A glutamate projects from a helix in the middle of this binding site, placing a negative charge between a leucine- and proline-bearing loop and a patch of tyrosine and methionine. It belongs to the target, a Rap1a/Tai family immunity protein from Gammaproteobacteria. All structures and binding outcomes here were computed, and no affinity was measured.

Target sequence: MKTVKNLTLSFLVYVFLASCSMAEDRGIVVPDDNKQRLIIDNINLSASDFFDAYMSRDVAKRRLAEMYLAGTLDVTEGQAWCGYGLALPGSIQEQIYIGFKNKSEKALKARASTVITAIMIEILPCKENH

Starting binder sequence: GKKRKVSKQELLLKLNNVLRYFVLKNYGLKPPKLPDSDVKDVKEALKDEKEKKKIKDHFLDSLEFLKFQDDELAEKIKDPEKEFEEFVKWVKKQ

Backbone model:
């Protein structure tokens, strides 16, 4: 008898959560004005969101994350880290995966480009600016 | 100081170069050219059992990611522990 009462409440909570996650997109979703910053200088991709896209089974999301990674590498090579030619094709992608998978949930709240750059500095530091 | 030490992080990058070459070549894909010094440094590190355990852990993590990226590799590589054993044998022959 005790379990019957709890089952009814648990089922209603489960159905409600499932319904919310099944909410249908009918077009472009525009964030609330109070939460949206359309000015690019205030929009930062978190390391967690980057890594979710980086490891997504959706190829389009992976390609977007890979382009973000490439842009971060291009702007920081020679300044923050050095020696792109020392990494064979694909090796950097593996190092990024390993570096991110070992990060705590708290560390992954940081900006994705900051975490990527920190990984690259550790792997390929510039010798002269050591 | 006259001893040149390869940092742990530098060794792990060299390891990724060598393991990627090995996996691609073993499964009939076009591997990039591999610097002889990378193979030499990984071979030397494999002589130490403590370092070999760290290299194994890193190899398995990297292989997990390679299989995630490539469905054909995921289907062909069924036993990652055996893959590491073959990798070690191959490196020692180089």
């Amino acid at each position: 008898m005790k379990t019957v009462k709890n089952l009814t409440l648990s089922f209603l909570v489960y159905v409600f959560l499932a319904s919310c996650s099944m909410a249908e997109d009918r077009g472009i979703v525009v964030p609330d004005d109070n939460k949206q910053r359309l000015i690019i200088d205030n929009i930062n991709l978190s390391a967690s969101d980057f890594f979710d896209a980086y490891m997504s089974r959706d190829v389009a999301k992976r390609r977007l994350a890979e382009m973000y990674l490439a842009g971060t590498l291009d702007v920081t090579e020679g300044q923050a880290w050095c020696g792109y030619g020392l990494a064979l094709p694909g090796s950097i992608q593996e190092q990024i995966y390993i570096g991110f998978k070992n990060k705590s949930e708290k560390a992954l709240k940081a900006r994705a480009s900051t975490v990527i750059t920190a990984i690259m500095i550790e792997i390929l530091p510039c010798k002269e600016n050591h | 100081g006259k001893k040149r030490k390869v940092s742990k992080q530098e060794l792990l990058l060299k390891l990724n170069n060598v393991l990627r070459y090995f996996v691609l070549k073993n499964y009939g894909l076009k591997p990039p050219k591999l610097p002889d010094s990378d193979v030499k440094d990984v071979k030397e590190a494999l002589k130490d059992e403590k370092e070999k355990k760290k290299i194994k852990d890193h190899f398995l993590d990297s292989l997990e990611f390679l299989k995630f990226q490539d469905d054909e590799l995921a289907e062909k590589i069924k036993d990652p522990e055996k893959e590491f054993e073959e990798f070690v044998k191959w490196v020692k022959k180089q």

The 94-residue minibinder met the target mainly through its first and third helices. Each candidate carried replacements in the binder and was compared with the best design so far, initially the starting sequence.

## Positions 34 and 68

The first candidate changed leucine 34 to isoleucine and phenylalanine 68 to leucine. Leu34 grazed the target's Leu88, while Phe68 rested on its Met55 and Arg62. Predicted binding was essentially unchanged, and neither replacement was kept. Ile34 stayed peripheral and Leu68 retained only Met55, suggesting that the ring's contact with Arg62 was dispensable.

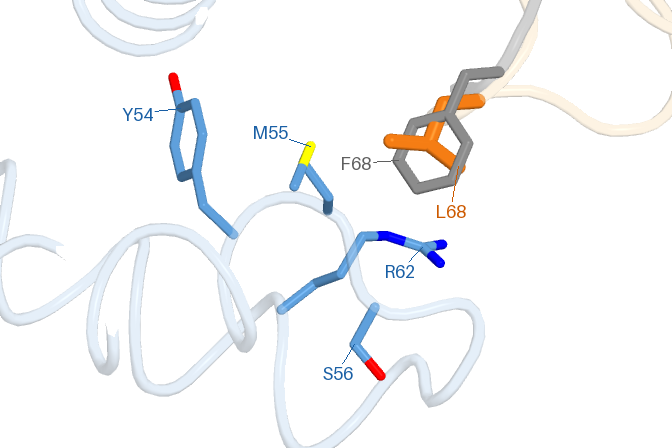
Phenylalanine 68 to leucine beside Met55 and Arg62, with the old side chain gray, the new one orange and target residues blue. The close-ups each come from a single predicted structure, whose polar contacts are dashed; the text counts only contacts that most of the models share.

## Positions 13 and 65

Leucine 13 to arginine was paired with phenylalanine 65 to alanine. Leu13 lay against the target's Ile123 and Leu124, and Phe65 nestled among its Tyr54, Met55, Gln93, Glu94 and Tyr97. The candidate was predicted to bind much more weakly and was discarded. It could not be placed reliably on the target; either putting a charge on a hydrophobic patch or removing a well-surrounded ring could have been responsible.

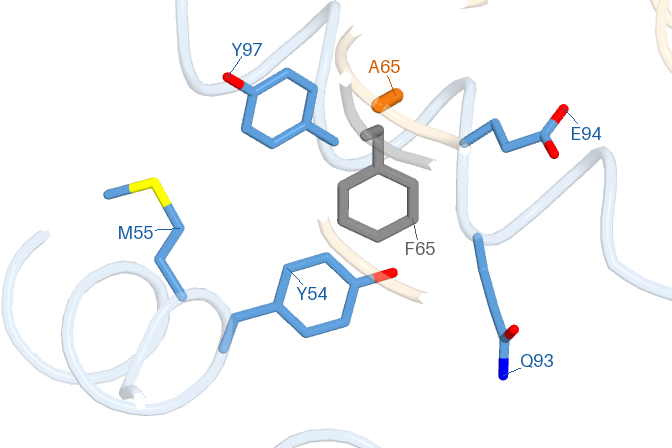
Phenylalanine 65 to alanine among the target's Tyr54, Met55, Gln93, Glu94 and Tyr97.

## Positions 9 and 68

Next came glutamine 9 to leucine and phenylalanine 68 to tyrosine, at residues touching the target's Glu122 and its Met55 and Arg62, respectively. Weaker binding was predicted, so both were dropped. The binder's placement was too uncertain for contacts to explain the result.

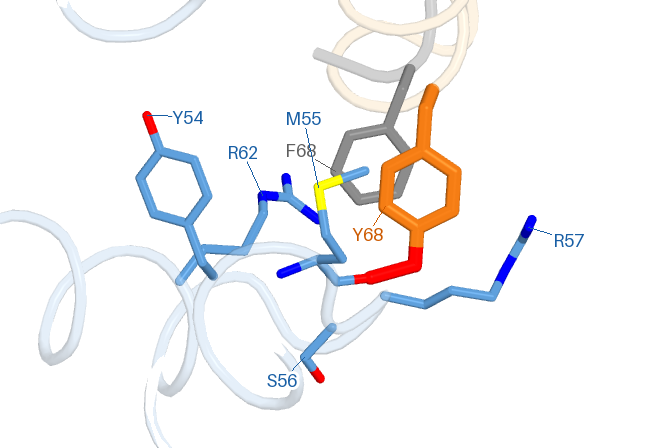
Phenylalanine 68 to tyrosine near the target's Met55, Arg57 and Arg62.

## Positions 16 and 68

Asparagine 16 to glutamine accompanied phenylalanine 68 to leucine. Asn16 sat against the target's Ser91 and Gln95, and Phe68 against Met55 and Arg62. This pair was predicted to bind far more weakly and was set aside. No dependable arrangement emerged. Since Leu68 had been tolerated earlier, suspicion fell on the extra length of Gln16.

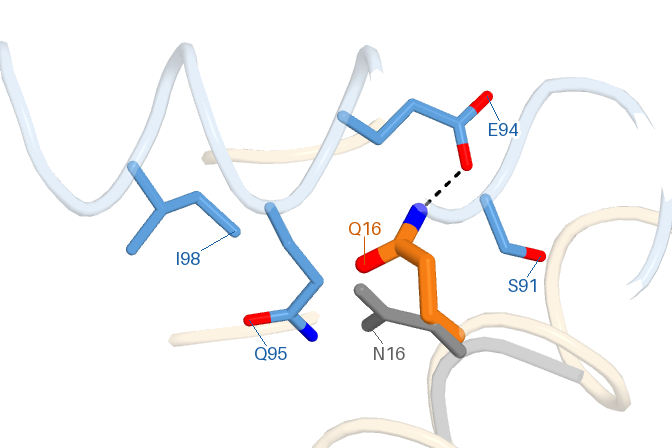
Asparagine 16 to glutamine near the target's Ser91, Glu94 and Gln95.

## Positions 16 and 17

This candidate combined asparagine 16 to aspartate with asparagine 17 to arginine. Asn16 contacted the target's Ser91 and Gln95, while Asn17 rested on its Leu88 and hydrogen-bonded to Ser91 and the backbone of Leu86 and Leu88. Predicted binding hardly moved, and the starting design stood.

Asp16 gained a hydrogen bond to Gln95 but brought its negative charge close to Glu94. Arg17 kept the Leu86 bond and the Leu88 packing. Aspartate's similarity in size to asparagine may explain why it was accommodated.

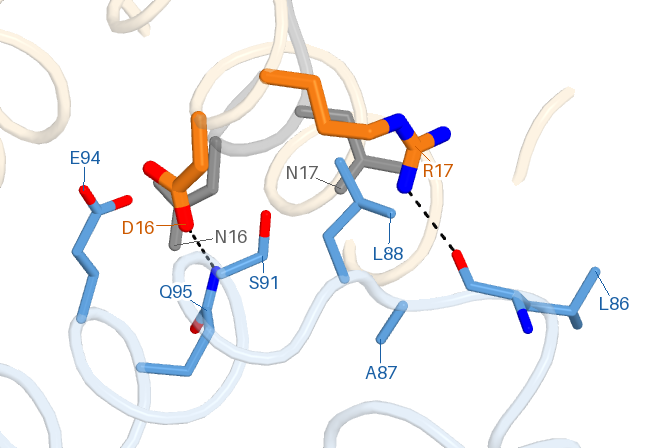
Asparagine 16 to aspartate and asparagine 17 to arginine beside the target's Leu86, Leu88, Ser91, Glu94 and Gln95.

## Positions 16 and 62

Asparagine 16 to histidine was tried with serine 62 to lysine. Asn16 lay on the target's Ser91 and Gln95, whereas Ser62, in the third helix, only brushed its Glu94 and Ile98. The prediction was for much weaker binding, and neither was retained. The complex was poorly defined, though both replacements added bulk near Glu94 and crowding was a plausible cause.

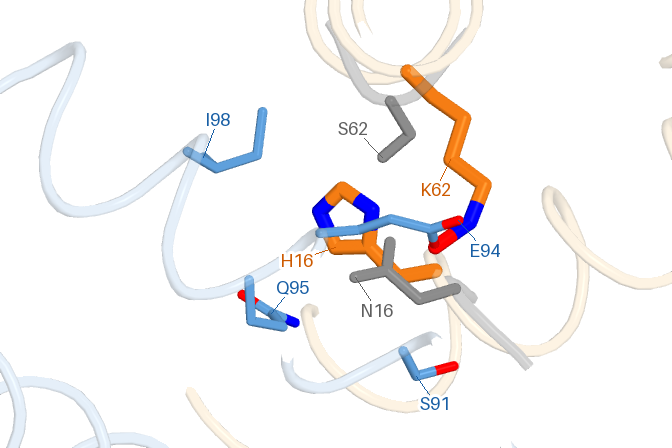
Asparagine 16 to histidine and serine 62 to lysine near the target's Ser91, Glu94, Gln95 and Ile98.

## Position 20

Arginine 20 to valine was made alone. Arg20 formed a salt bridge with the target's Glu94, lay over Pro89 and Gly90, and hydrogen-bonded to the Pro89 backbone. The candidate was predicted to bind about as tightly as before and was not adopted. Val20 scarcely reached the target, and the binder's Glu64 lost its links to Tyr97 and Lys101. The contacts did not explain this tolerance, but the arginine appeared dispensable in this design.

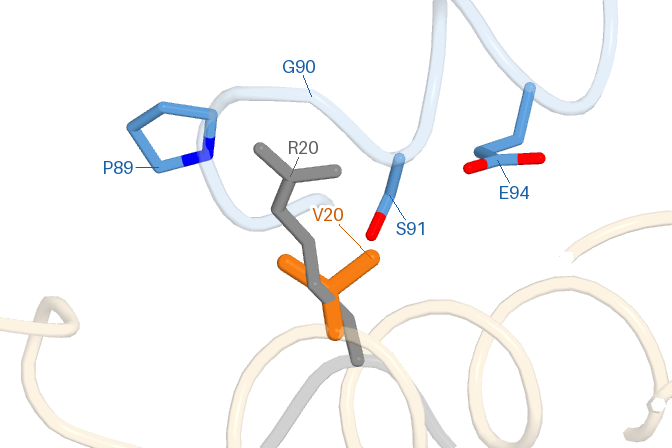
Arginine 20 to valine near the target's Pro89, Gly90, Ser91 and Glu94.

## Positions 62 and 66

Serine 62 to alanine was joined by leucine 66 to glutamine. Ser62 skimmed the target's Glu94 and Ile98, and Leu66 pressed against Glu94. This candidate was predicted to bind more tightly and became the best design so far, carrying both replacements forward.

Gln66 kept the packing and added a hydrogen bond to Glu94, plausibly because an amide suits a carboxylate better than a hydrocarbon does. Ala62 made little contact but may have steadied the helix. Their contributions could not be separated.

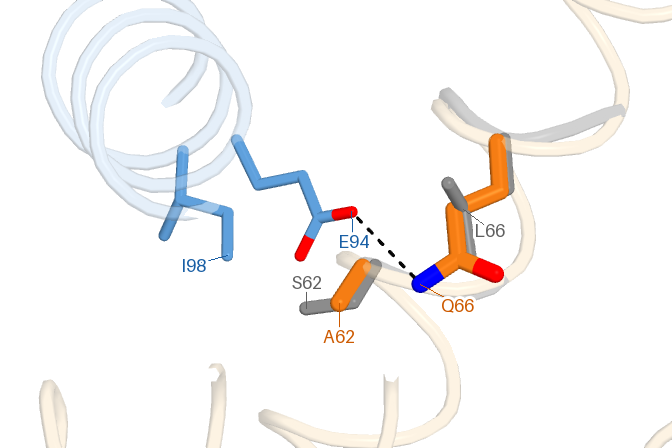
Leucine 66 to glutamine and serine 62 to alanine beside the target's Glu94 and Ile98.

## Positions 20 and 68

Arginine 20 to leucine was combined with phenylalanine 68 to methionine. Arg20 engaged the target's Pro89, Gly90 and Glu94, and Phe68 still covered Met55 and Arg62. Binding was predicted to be far weaker, and the pair was abandoned. With no trustworthy placement the cause stayed unclear, and the earlier valine argued against blaming the lost salt bridge alone.

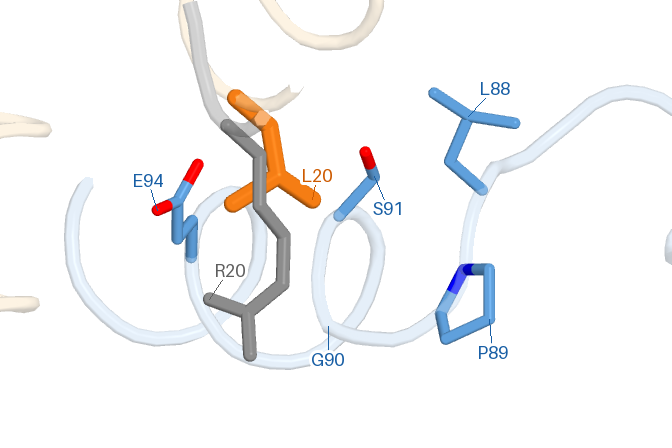
Arginine 20 to leucine near the target's Pro89, Gly90 and Glu94.

## Positions 16 and 33

The next replacements were asparagine 16 to arginine and lysine 33 to arginine. Asn16 now touched the target's Ser91 and hydrogen-bonded to Glu94, while Lys33, in a loop, grazed Leu88. The candidate was predicted to bind much more weakly and went no further.

Arg16 lay against Gln95 and Ile98 without pairing with Glu94, and the binder's His58 lost contact with Ile98. Arg33 remained marginal. Together with the glutamine and histidine candidates, this suggested limited room at position 16.

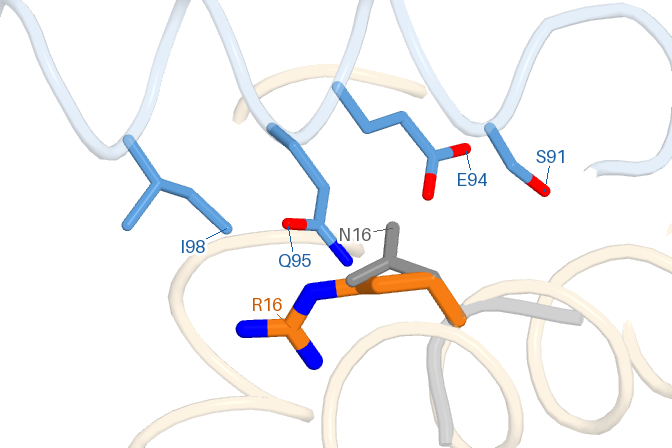
Asparagine 16 to arginine among the target's Ser91, Glu94, Gln95 and Ile98.

## Positions 20 and 35

Arginine 20 to methionine came with proline 35 to glutamate. Arg20 spanned the target's Pro89, Gly90 and Glu94; Pro35 lightly touched its Leu88. Predicted binding weakened, and both were rejected. Met20 rested on Glu94 without the polar bonds, and Glu35 found no stable partner. Since valine had been tolerated at position 20, a loosened binder loop may have contributed.

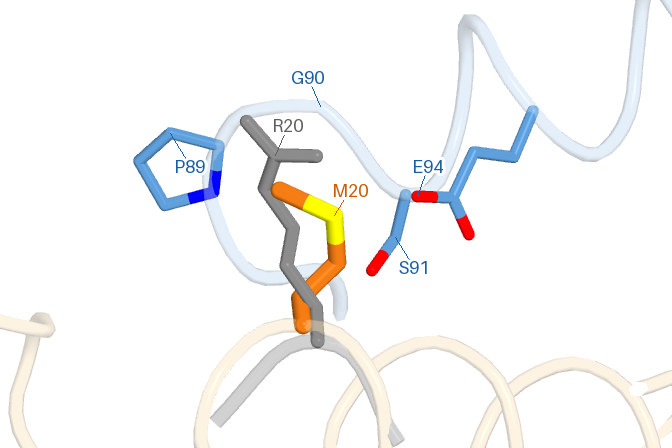
Arginine 20 to methionine near the target's Pro89, Gly90 and Glu94.

## Positions 17 and 32

Asparagine 17 to glycine was paired with proline 32 to alanine. Asn17 bonded to the target's Leu86, Leu88 and Ser91, and Pro32 lay on Leu88 and Pro89. This candidate was predicted to bind more weakly and was not kept.

Gly17 offered only a backbone hydrogen bond to Ser91, Ala32 touched only Pro89, and the binder's Asn16 lost its bond to Glu94. A reduced grip on the target's loop was a likely cause, although glycine may also have destabilized the first helix.

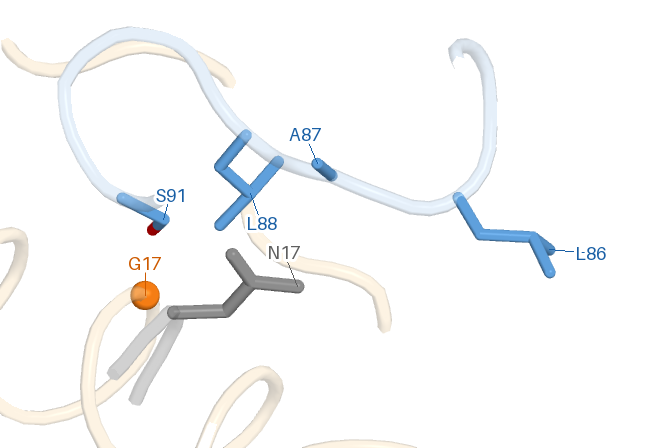
Asparagine 17 to glycine beside the target's Leu86, Ala87, Leu88 and Ser91.

## Positions 12 and 34

Leucine 12 to asparagine was tried with leucine 34 to phenylalanine. Leu12 hydrogen-bonded through its backbone to the target's Gln95, and Leu34 lay at the edge of Leu88. Predicted binding stayed about level, leaving the best design so far in place. Asn12 preserved the backbone bond and Phe34 made no lasting contact, so neither side chain seemed important here.

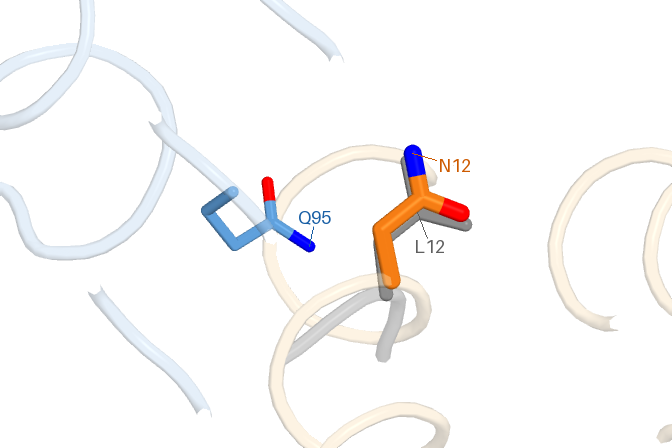
Leucine 12 to asparagine beside the target's Gln95.

## Positions 13 and 69

Leucine 13 to isoleucine accompanied glutamine 69 to arginine. In the best design so far, Leu13 contacted the target's Leu86, Ala87 and Leu124, while Gln69 only just reached its Glu66. Tighter binding was predicted, and both replacements were carried forward.

Ile13 kept hydrophobic contact with Ala87 and Leu124. Arg69 formed a salt bridge with Glu66, hydrogen-bonded to the Tyr54 backbone and lay against the target's Arg62, which the binder's Phe68 no longer touched. These new bonds may have outweighed the repulsion between arginines, but neither replacement was tested alone.

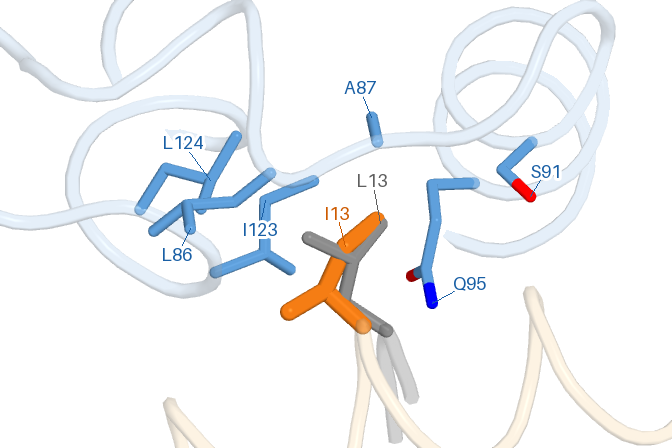
Leucine 13 to isoleucine near the target's Leu86, Ala87, Ile123 and Leu124.

## Position 58

Histidine 58 to asparagine changed a third-helix residue that hydrogen-bonded to the target's Gln95 and rested on Ile98. The candidate was predicted to bind more tightly and became the best design so far.

Asn58 kept the Gln95 bond but gave up Ile98. The binder's Ile13 and Asn17 gained contacts with Ser91, and its Arg20 packed against Glu94. The smaller side chain may have let the first helix settle more snugly.

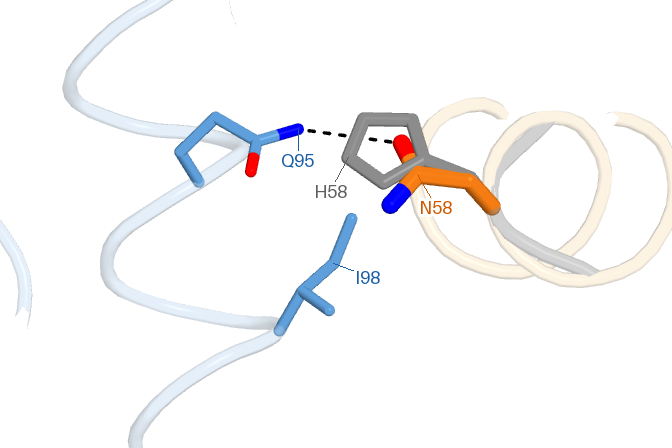
Histidine 58 to asparagine near the target's Gln95 and Ile98, with the old binder laid onto the new pose.

## Positions 20 and 33

Arginine 20 to leucine was paired with lysine 33 to glutamate. Arg20 lay across the target's Pro89, Gly90 and Glu94, salt bridge intact, and Lys33 skirted Leu88. The pair was predicted to bind far more weakly and was discarded.

Leu20 touched only Gly90, and Glu33 stayed peripheral. Both candidates containing Leu20 had fared poorly, hinting that leucine fitted here less well than valine, though each carried another replacement.

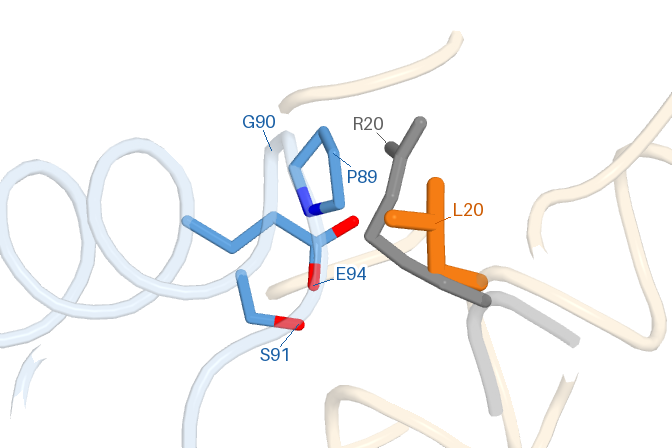
Arginine 20 to leucine beside the target's Pro89, Gly90, Ser91 and Glu94.

## What the predictions favored

The best design overall carried leucine 13 to isoleucine, histidine 58 to asparagine, serine 62 to alanine, leucine 66 to glutamine and glutamine 69 to arginine. It was predicted to bind much more tightly than the starting design, with a confidently modelled interface.

Final binder sequence: GKKRKVSKQELLIKLNNVLRYFVLKNYGLKPPKLPDSDVKDVKEALKDEKEKKKIKDNFLDALEFQKFRDDELAEKIKDPEKEFEEFVKWVKKQ

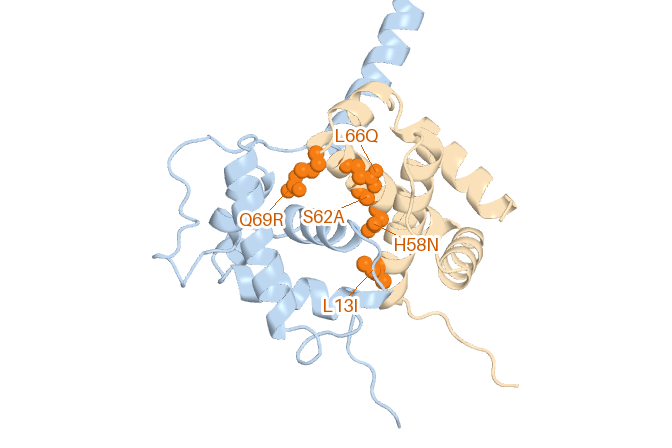
The final complex, with the target pale blue, the binder pale orange and side chains that differ from the start as orange spheres.

On the binder's first helix, the predictions favored a hydrophobic residue at position 13 against the target's Ala87 and Leu124, a compact polar one at 16, and a hydrogen-bond donor at 17 for the target's loop backbone. Arg20 remained the safest partner for Pro89 and Glu94, although valine was tolerated early on. In the binder's loop, Pro32 covered the target's Leu88 and Pro89.

On the third helix, they favored a small amide at 58 facing the target's Gln95, a small residue at 62, an amide at 66 for Glu94, and arginine at 69 reaching Glu66. The binder's Phe65 and Phe68 provided packing around Met55, while its Asp61 and Glu64, never varied, paired with the target's Lys101.

The predictions disfavored larger residues at binder position 16, leucine or methionine at 20, and glycine at 17, as well as candidates with a charge at 13, alanine at 65 or lysine at 62. All these warnings came from paired replacements and were therefore tentative for any single position.